Student: The target is a universal stress protein from Gammaproteobacteria: MQQYKHILFATDCSPLAPVVGAHALDMARRYGAKLSLVHVVEEVNISAGYELMPLLPELPDEAITREAQTALARLGEQLSVPEADRIVVTAISTKEGVIETAKERGVDLIIVGSHGRHGLALLLGSTANAVLHGAPCDVLAVRLPDAMREAGKP

The starting design is a 69-residue minibinder: REIEVEFEELPIEIKNGELIVKYKGKIYRAPDYFPSPNSPYNILQLIDKKTGFIYERYPDGEIKVYKIN

Predicted starting complex, target first:
């Protein structure tokens, strides 16, 4: 029997995040596991060979980080996740930011949402092997059917 | 470094509400939450790091299990 102790919900804080987060909370309760949230703020990286690249990527916008922290705090309140377990990180890529957070925090399950435009589910084709080898633990992708997404819209 | 990923669909069996997977002479049991019927609106994909098995559950209740080779 698989026993998860620490679940990490990786979220983009979109309007559908509470729906996927409710599944993550349900799983945490079933296993008696700790639930943490992570949102990755991607660094601006212009790699098209333009002369401006050295001037831009080293100055992350504080306003963007504060907005991310506010959005994650709102989600954390909805999901009853303590402030200490609401994590905003800056990274070059969302995938790497999530993986590093999972390693640092001793996470044994990562939950991600998929909303029809190929979230983590895009990774299961040619990149499924990379996810298996790159992630430090099990990964659960939750995709909402179209009918549920339409029912959740005003 | 794109490599073609090959999937092998594995034989499954449901006994007493438990999903059982047979692979290379060994029997594996799916995590308790995954064979649950209480997620009829989600497509779930669980990548089990220890086995390399991918458990998929569809809204119509269909379950498929694959191995990444």
């Amino acid at each position: 029997m698989q026993q998860y102790k620490h679940i990490l919900f990786a979220t983009d804080c979109s309007p559908l995040a509470p729906v996927v987060g409710a599944h993550a909370l349900d799983m945490a309760r079933r296993y008696g596991a700790k639930l943490s949230l992570v949102h990755v703020v991607e660094e601006v990286n212009i790699s098209a060979g333009y002369e401006l690249m050295p001037l831009l990527p080293e100055l992350p916008d504080e306003a963007i980080t504060r907005e991310a922290q506010t959005a994650l705090a709102r989600l954390g309140e909805q999901l009853s996740v303590p402030e200490a377990d609401r994590i905003v990180v800056t990274a070059i890529s969302t995938k790497e930011g999530v993986i590093e957070t999972a390693k640092e925090r001793g996470v044994d399950l990562i939950i991600v949402g998929s909303h029809g435009r190929h979230g983590l589910a895009l990774l299961l084709g040619s990149t499924a092997n990379a996810v298996l080898h790159g992630a430090p633990c099990d990964v659960l992708a939750v995709r909402l059917p179209d009918a549920m997404r339409e029912a959740g819209k005003p | 470094r794109e490599i073609e990923v090959e999937f092998e669909e594995l034989p499954i069996e449901i006994k007493n509400g438990e999903l059982i997977v047979k692979y290379k002479g060994k029997i594996y049991r799916a995590p308790d939450y995954f064979p649950s019927p209480n997620s009829p609106y989600n497509i779930l994909q669980l990548i089990d790091k220890k086995t390399g098995f991918i458990y998929e559950r569809y809204p119509d209740g269909e379950i498929k299990v694959y191995k990444i080779n």

Where do they meet?

Tutor: The binder strand from Ile43 to Ile47 pairs, backbone to backbone, with target Val139, Ala141 and Arg143. Binder Tyr33 lies against target Tyr4, Met27 and Tyr31. Every structure and binding effect here comes from computation rather than experiment.

Student: Assume isoleucine 47, which touches target Leu132, goes to glutamate, and isoleucine 68, with no steady contact, to histidine. Is binding predicted to drop?

Tutor: Yes, predicted to drop sharply. Binder Glu47 keeps the old contacts and His68 grazes target His133, but the binder shifts. A charge beside leucine is probably costly.

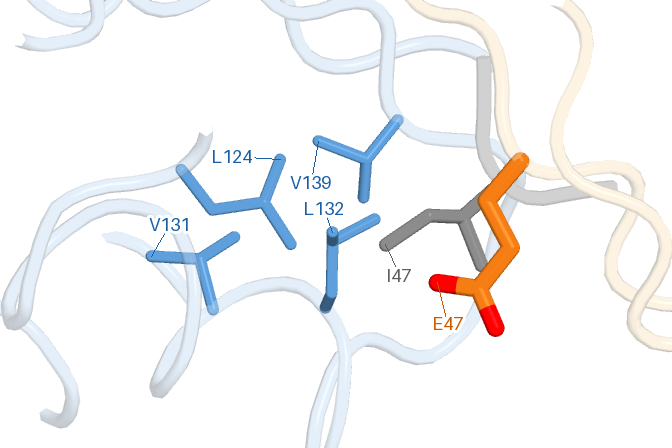
Isoleucine 47 to glutamate, old side chain gray and new orange, with target Leu132 and Val139 in blue. Only one of the repeated predictions is pictured each time, with dashes for its possible hydrogen bonds; some don't hold up in repeat predictions, and the text doesn't count them.

Student: I'm considering aspartate 32 to phenylalanine, asparagine 42 to glutamate and glutamine 45 to isoleucine. The first two only brush the target; the third pairs with target Ala141. Better or worse?

Tutor: Better; predicted binding improves, making this the parent sequence for further mutations. Binder Glu42 forms a backbone hydrogen bond and salt bridge with target Arg143, and binder Ile45 reaches target Leu123. Either could help, while binder Phe32 has no steady contact.

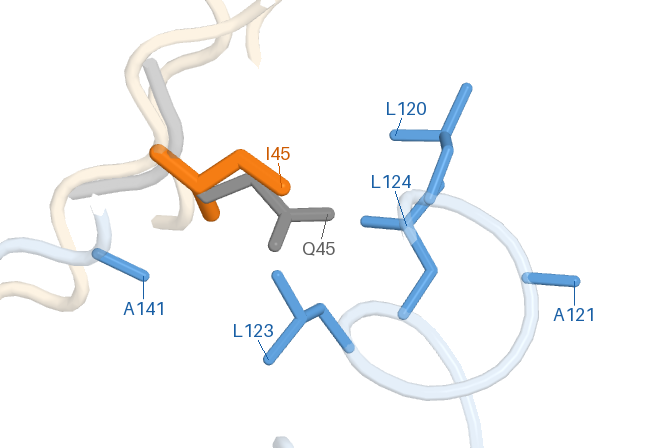
Glutamine 45 to isoleucine, with target Leu123 and Ala141.

Student: Binder Phe7 touches target Leu124 and Gly125, and binder Pro31 grazes target Met1. True or false: phenylalanine 7 to valine with proline 31 to glutamine strengthens binding.

Tutor: True, predicted binding improves, and both carry forward. Binder Val7 loses those contacts and Gln31 makes only faint ones, but binder Phe32, Tyr33 and Glu42 gain target Leu140, Met27 and Pro145, respectively. The benefit may be indirect.

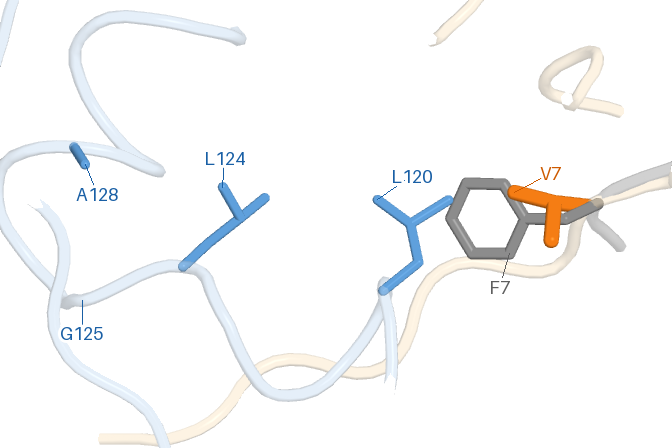
Phenylalanine 7 to valine, with target Leu124 and Gly125.

Student: Binder Tyr33 now touches target His23, Asp26, Met27 and Arg30. Suppose we change tyrosine 33 to alanine, leucine 46 (on target Leu140) to phenylalanine and glutamate 56 (on target Leu120) to arginine. Does predicted binding drop?

Tutor: Yes, steeply. Binder Phe46 touches more of the target strand, but Arg56 loses contact and Ala33 makes just a backbone hydrogen bond to target Tyr31. Removing the ring from that helix plausibly hurts.

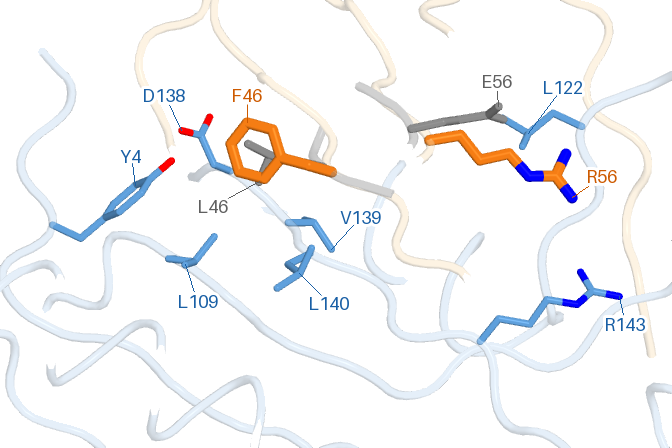
Leucine 46 to phenylalanine and glutamate 56 to arginine, with target Asp138, Val139 and Leu140.

Student: Should I order glutamine 31 to glutamate, tyrosine 41 to phenylalanine, isoleucine 43 to proline and tyrosine 66 to phenylalanine? Only binder Tyr41 and Ile43 have firm contacts, with target His23 and Arg143 respectively.

Tutor: Predicted binding is far worse. Binder Phe41 gains contacts, but Pro43 loses the backbone hydrogen bond to target Arg143. Proline has no amide hydrogen to donate, which likely undermines the strand pairing.

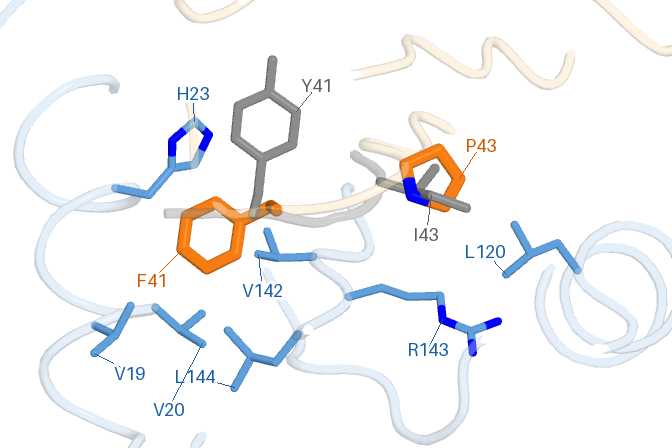
Tyrosine 41 to phenylalanine and isoleucine 43 to proline, with target His23 and Arg143.

Student: Binder Lys24 has no steady contact, and Glu42 lies against target Arg143 and Pro145. True or false: lysine 24 to glutamate, tyrosine 41 to phenylalanine and glutamate 42 to histidine strengthen binding.

Tutor: False; modelled binding gets much weaker. Binder His42 keeps the backbone pairing, but Ser39, Pro40 and Phe41 all let go of target His23. Losing that loop's hold, or the negative charge near target Arg143, may be responsible.

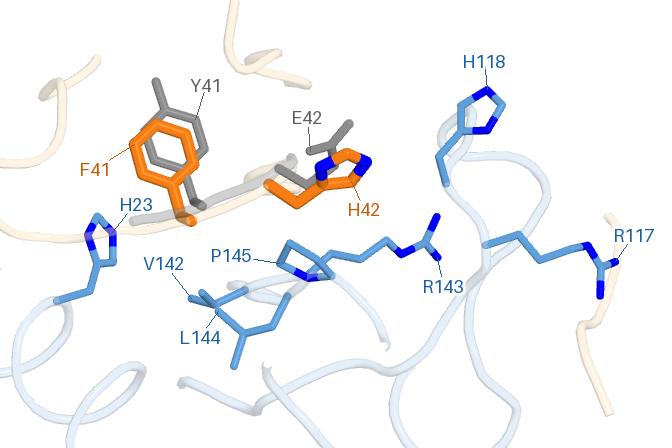
Glutamate 42 to histidine and tyrosine 41 to phenylalanine, with target His23, Arg143 and Pro145.

Student: Assume glutamate 42 to lysine, isoleucine 47 to glutamate, lysine 49 to histidine and isoleucine 54 to leucine. The first two sit in the paired strand, binder Lys49 hydrogen-bonds to target Ala135 and Asp138, and the last lacks steady contact. Is binding predicted to drop?

Tutor: Yes, greatly. No reliable arrangement emerges, so contacts cannot explain it. Lysine near target Arg143 and glutamate near target Leu132 are both chemically suspect.

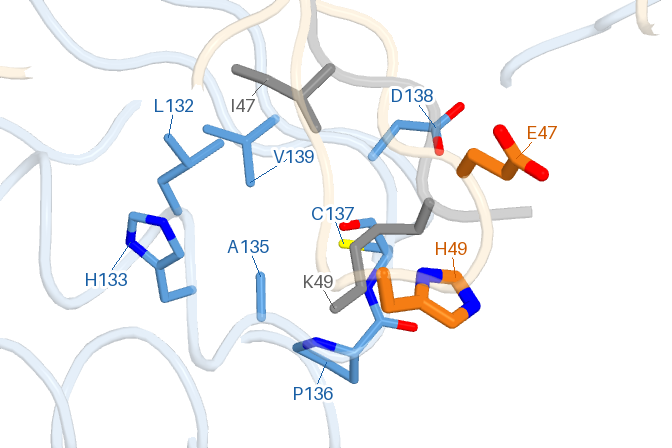
Lysine 49 to histidine and isoleucine 47 to glutamate, with target Leu132, Ala135 and Asp138.

Student: I'm weighing glutamate 42 to aspartate, isoleucine 45 to valine and aspartate 48 to glutamate. They sit by target Arg143, Ala141 and Asp138, respectively. Better or worse?

Tutor: Neither; predicted binding is about the same, and the parent sequence stays. The backbone pairing survives, binder Asp42 forms a salt bridge with target Arg143, and binder Glu48 still faces a like charge. These conservative mutations seem to preserve the chemistry.

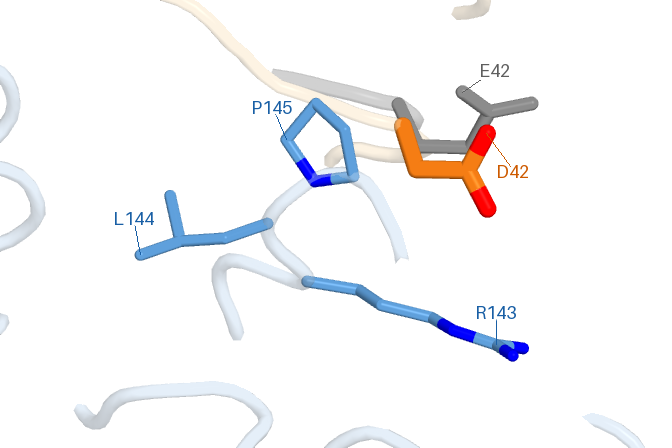
Glutamate 42 to aspartate, with target Arg143, Leu144 and Pro145.

Student: True or false: glutamate 2 to tryptophan with glutamate 56 to methionine strengthens binding. Only the latter position steadily touches the target, at its Leu120.

Tutor: False; predicted binding is far weaker. The mutant cannot be placed with confidence, so the cause is unclear.

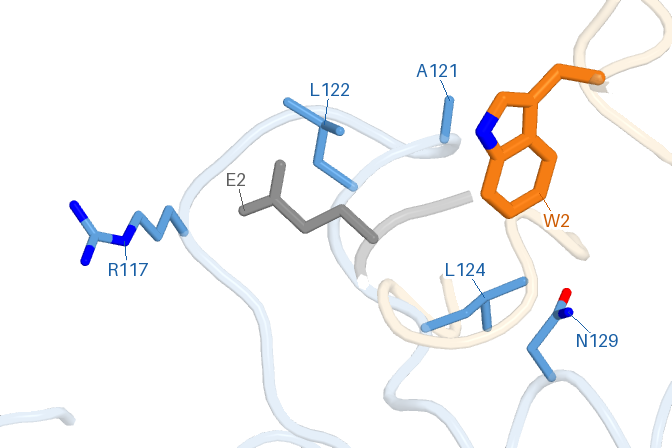
Glutamate 2 to tryptophan, laid onto the parent sequence's pose, with target Arg117, Leu122 and Asn129.

Student: Suppose tyrosine 33, on the target helix, goes to asparagine, and glutamate 42, paired with target Arg143, to tyrosine. Is a drop predicted?

Tutor: Yes, a large one. Binder Asn33 only skims target Met1 and Tyr31. Binder Tyr42 finds target Val19, Val142 and Leu144 but loses its backbone pairing. Two anchors appear to go at once.

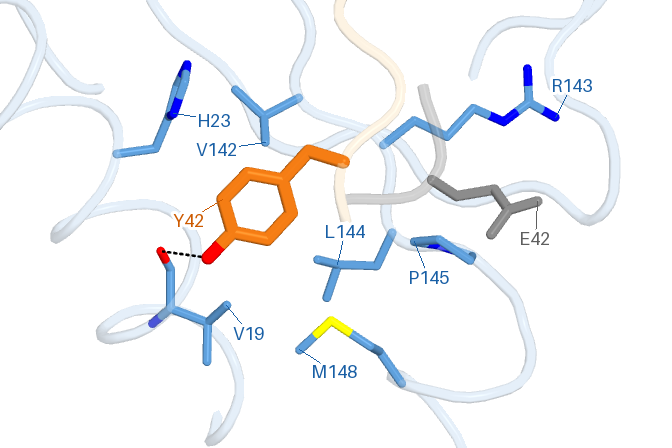
Glutamate 42 to tyrosine, with target Val19, Val142 and Leu144.

Student: Would you order isoleucine 3 to valine, proline 35 to tyrosine, glutamate 56 to isoleucine and tyrosine 66 to phenylalanine? The first grazes target Asn129, the second hydrogen-bonds to target Arg30, the third touches target Leu120, and the fourth has no steady partner.

Tutor: Expected binding is much worse. The binder shifts, its Ile56 loses contact and its Tyr35 only brushes target Met27. Binder Tyr33 leaves target Met27 and Arg30, perhaps because the rigid proline helps shape that loop.

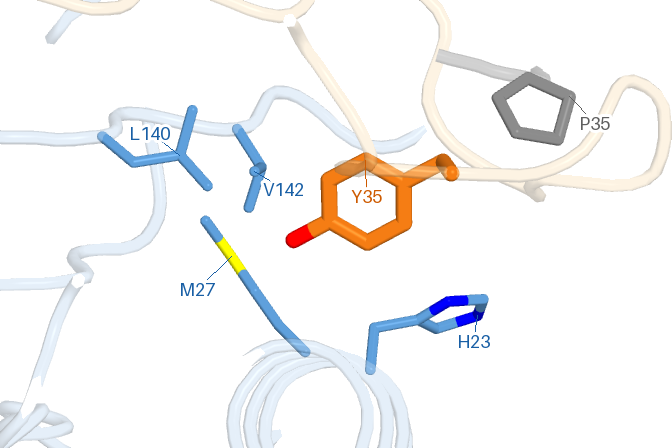
Proline 35 to tyrosine, the old binder laid onto the new pose, with target His23, Met27 and Leu140.

Student: True or false: valine 5 to leucine, isoleucine 20 to threonine, lysine 24 to glutamate and leucine 44 to alanine strengthen binding. Only binder Leu44 has a steady contact, with target Val142.

Tutor: True, computed binding improves, and this becomes the parent sequence. Binder Ala44 touches little, but the longer Leu5 reaches target Leu124. Binder Gln31 gains hydrogen bonds to target Met1 and Gln2, while binder Phe32 trades target Leu140 for target Gln2. Both the hydrophobic contact and the resettled loop may contribute.

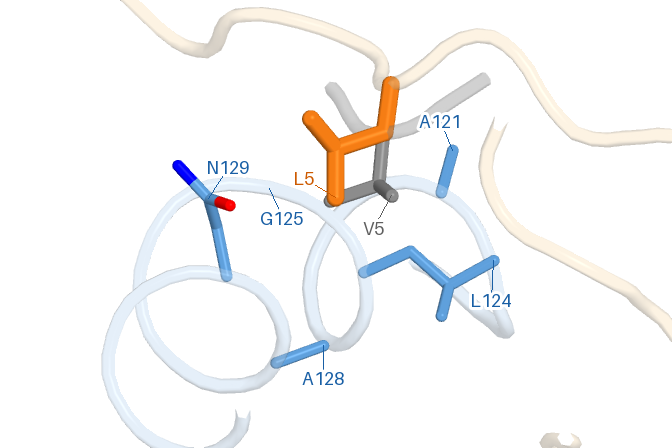
Valine 5 to leucine, with target Leu124 and Ala128.

Student: Assume phenylalanine 32 to aspartate, phenylalanine 34 to leucine, proline 35 to lysine and isoleucine 54 to leucine. The first touches target Gln2 and Tyr4, the second target Arg30, the third target His23 and Leu140, and the last nothing steadily. Does predicted binding fall?

Tutor: Yes, a long way. Binder Asp32 and Leu34 lose contact, Lys35 merely grazes the target, and Gln31 loses its hydrogen bonds. Binder Leu54 gains target Leu120, but stripping the loop of its nonpolar rings probably outweighs that.

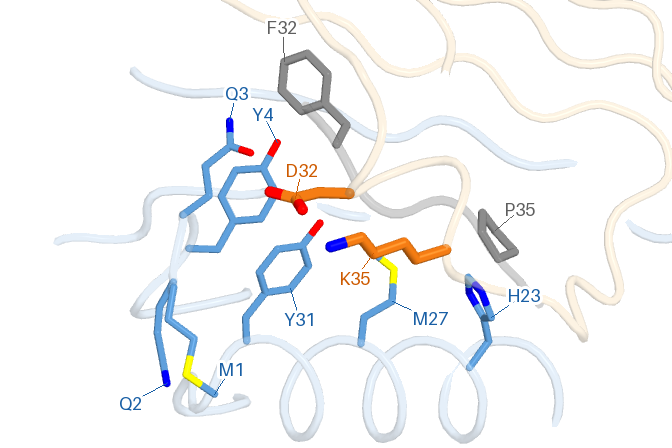
Phenylalanine 32 to aspartate and proline 35 to lysine, with target Gln2, Tyr4 and His23.

Student: I'm considering threonine 20 to isoleucine, phenylalanine 32 to aspartate, glutamate 42 to asparagine and isoleucine 45 to valine. The first has no steady contact; the others meet target Tyr4, Arg143 and Ala141, respectively. Better or worse?

Tutor: Far worse, by prediction. The backbone pairing holds, but binder Asn42 lacks the salt bridge, Asp32 only brushes target Arg30, and binder Gln31 again loses its hydrogen bonds. Losing either the charge or the aromatic ring could matter.

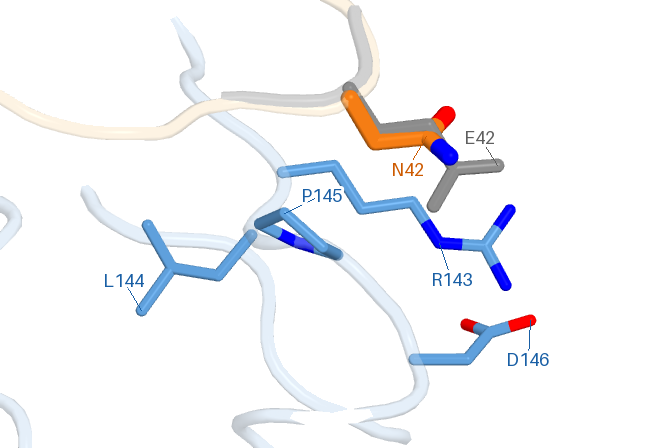
Glutamate 42 to asparagine, with target Arg143 and Asp146.

Student: True or false: isoleucine 3 to valine, glutamine 31 to isoleucine, aspartate 48 to proline and lysine 49 to arginine strengthen binding. The first lacks steady contact, the second holds target Met1 and Gln2, the third faces target Asp138, and the fourth hydrogen-bonds to target Leu132, Ala135 and Asp138.

Tutor: False; predicted binding weakens greatly, although binder Pro48 removes a repulsive charge and Arg49 still forms hydrogen bonds. Binder Val3 makes only faint contacts, and Ile31 touches target Met1 without hydrogen bonding. That loss, or proline distorting the strand, may explain it.

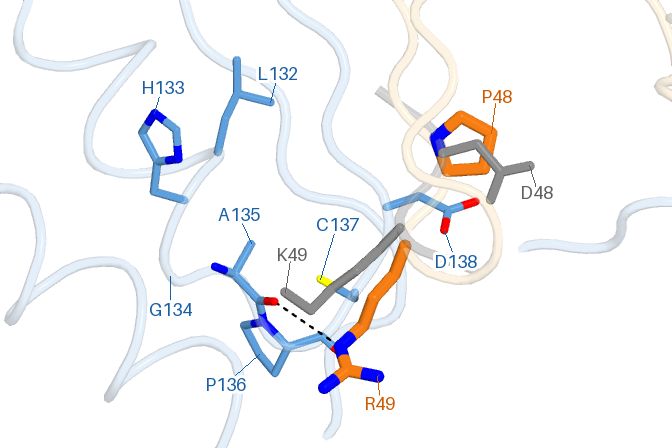
Lysine 49 to arginine and aspartate 48 to proline, with target Ala135, Pro136 and Asp138.

Student: Suppose leucine 5, on target Leu124, goes to valine, and tyrosine 66, without steady contact, to phenylalanine. Is binding predicted to drop?

Tutor: Yes, predicted to drop. Neither new residue holds the target, and binder Gln31 loses its hydrogen bonds. Valine seems too short to reach target Leu124, though the other mutation may contribute.

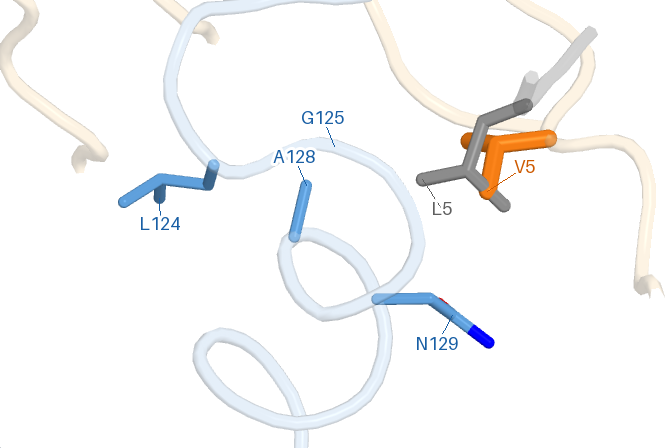
Leucine 5 to valine, with target Leu124 and Ala128.

Student: Which design comes out best overall?

Tutor: The current parent sequence, predicted to bind far better than the start: REIELEVEELPIEIKNGELTVKYEGKIYRAQFYFPSPNSPYEIAILIDKKTGFIYERYPDGEIKVYKIN

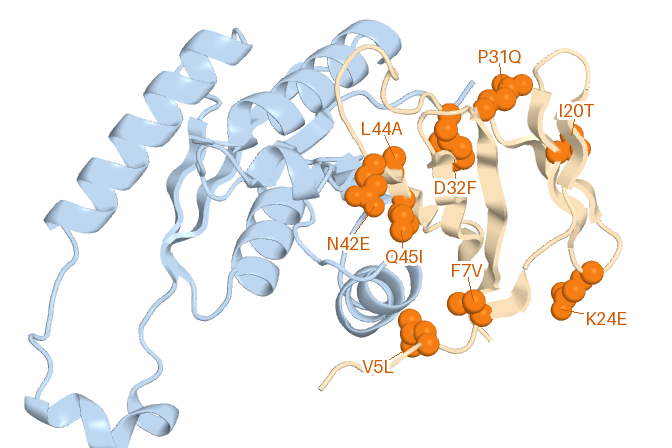
The final complex, target pale blue and binder pale orange, with side chains that differ from the start as orange spheres.

Student: So what does this target want from a binder?

Tutor: The predictions favor a strand that pairs with target Val139, Ala141 and Arg143. It carries an acidic residue at binder position 42 for target Arg143 and hydrophobic ones at 45 to 47, followed by Lys49 for hydrogen bonds to the target backbone. They also favor a binder loop with polar Gln31, aromatic Phe32 and Tyr33, and Pro35 against the target's N-terminus and nearby helix, plus binder Tyr41 on target His23 and binder Leu5 on target Leu124.

They disfavor proline in the paired strand, glutamate at binder position 47, and small or charged replacements for the loop's rings. Every mutant combines several mutations, so each preference for a single position remains an inference.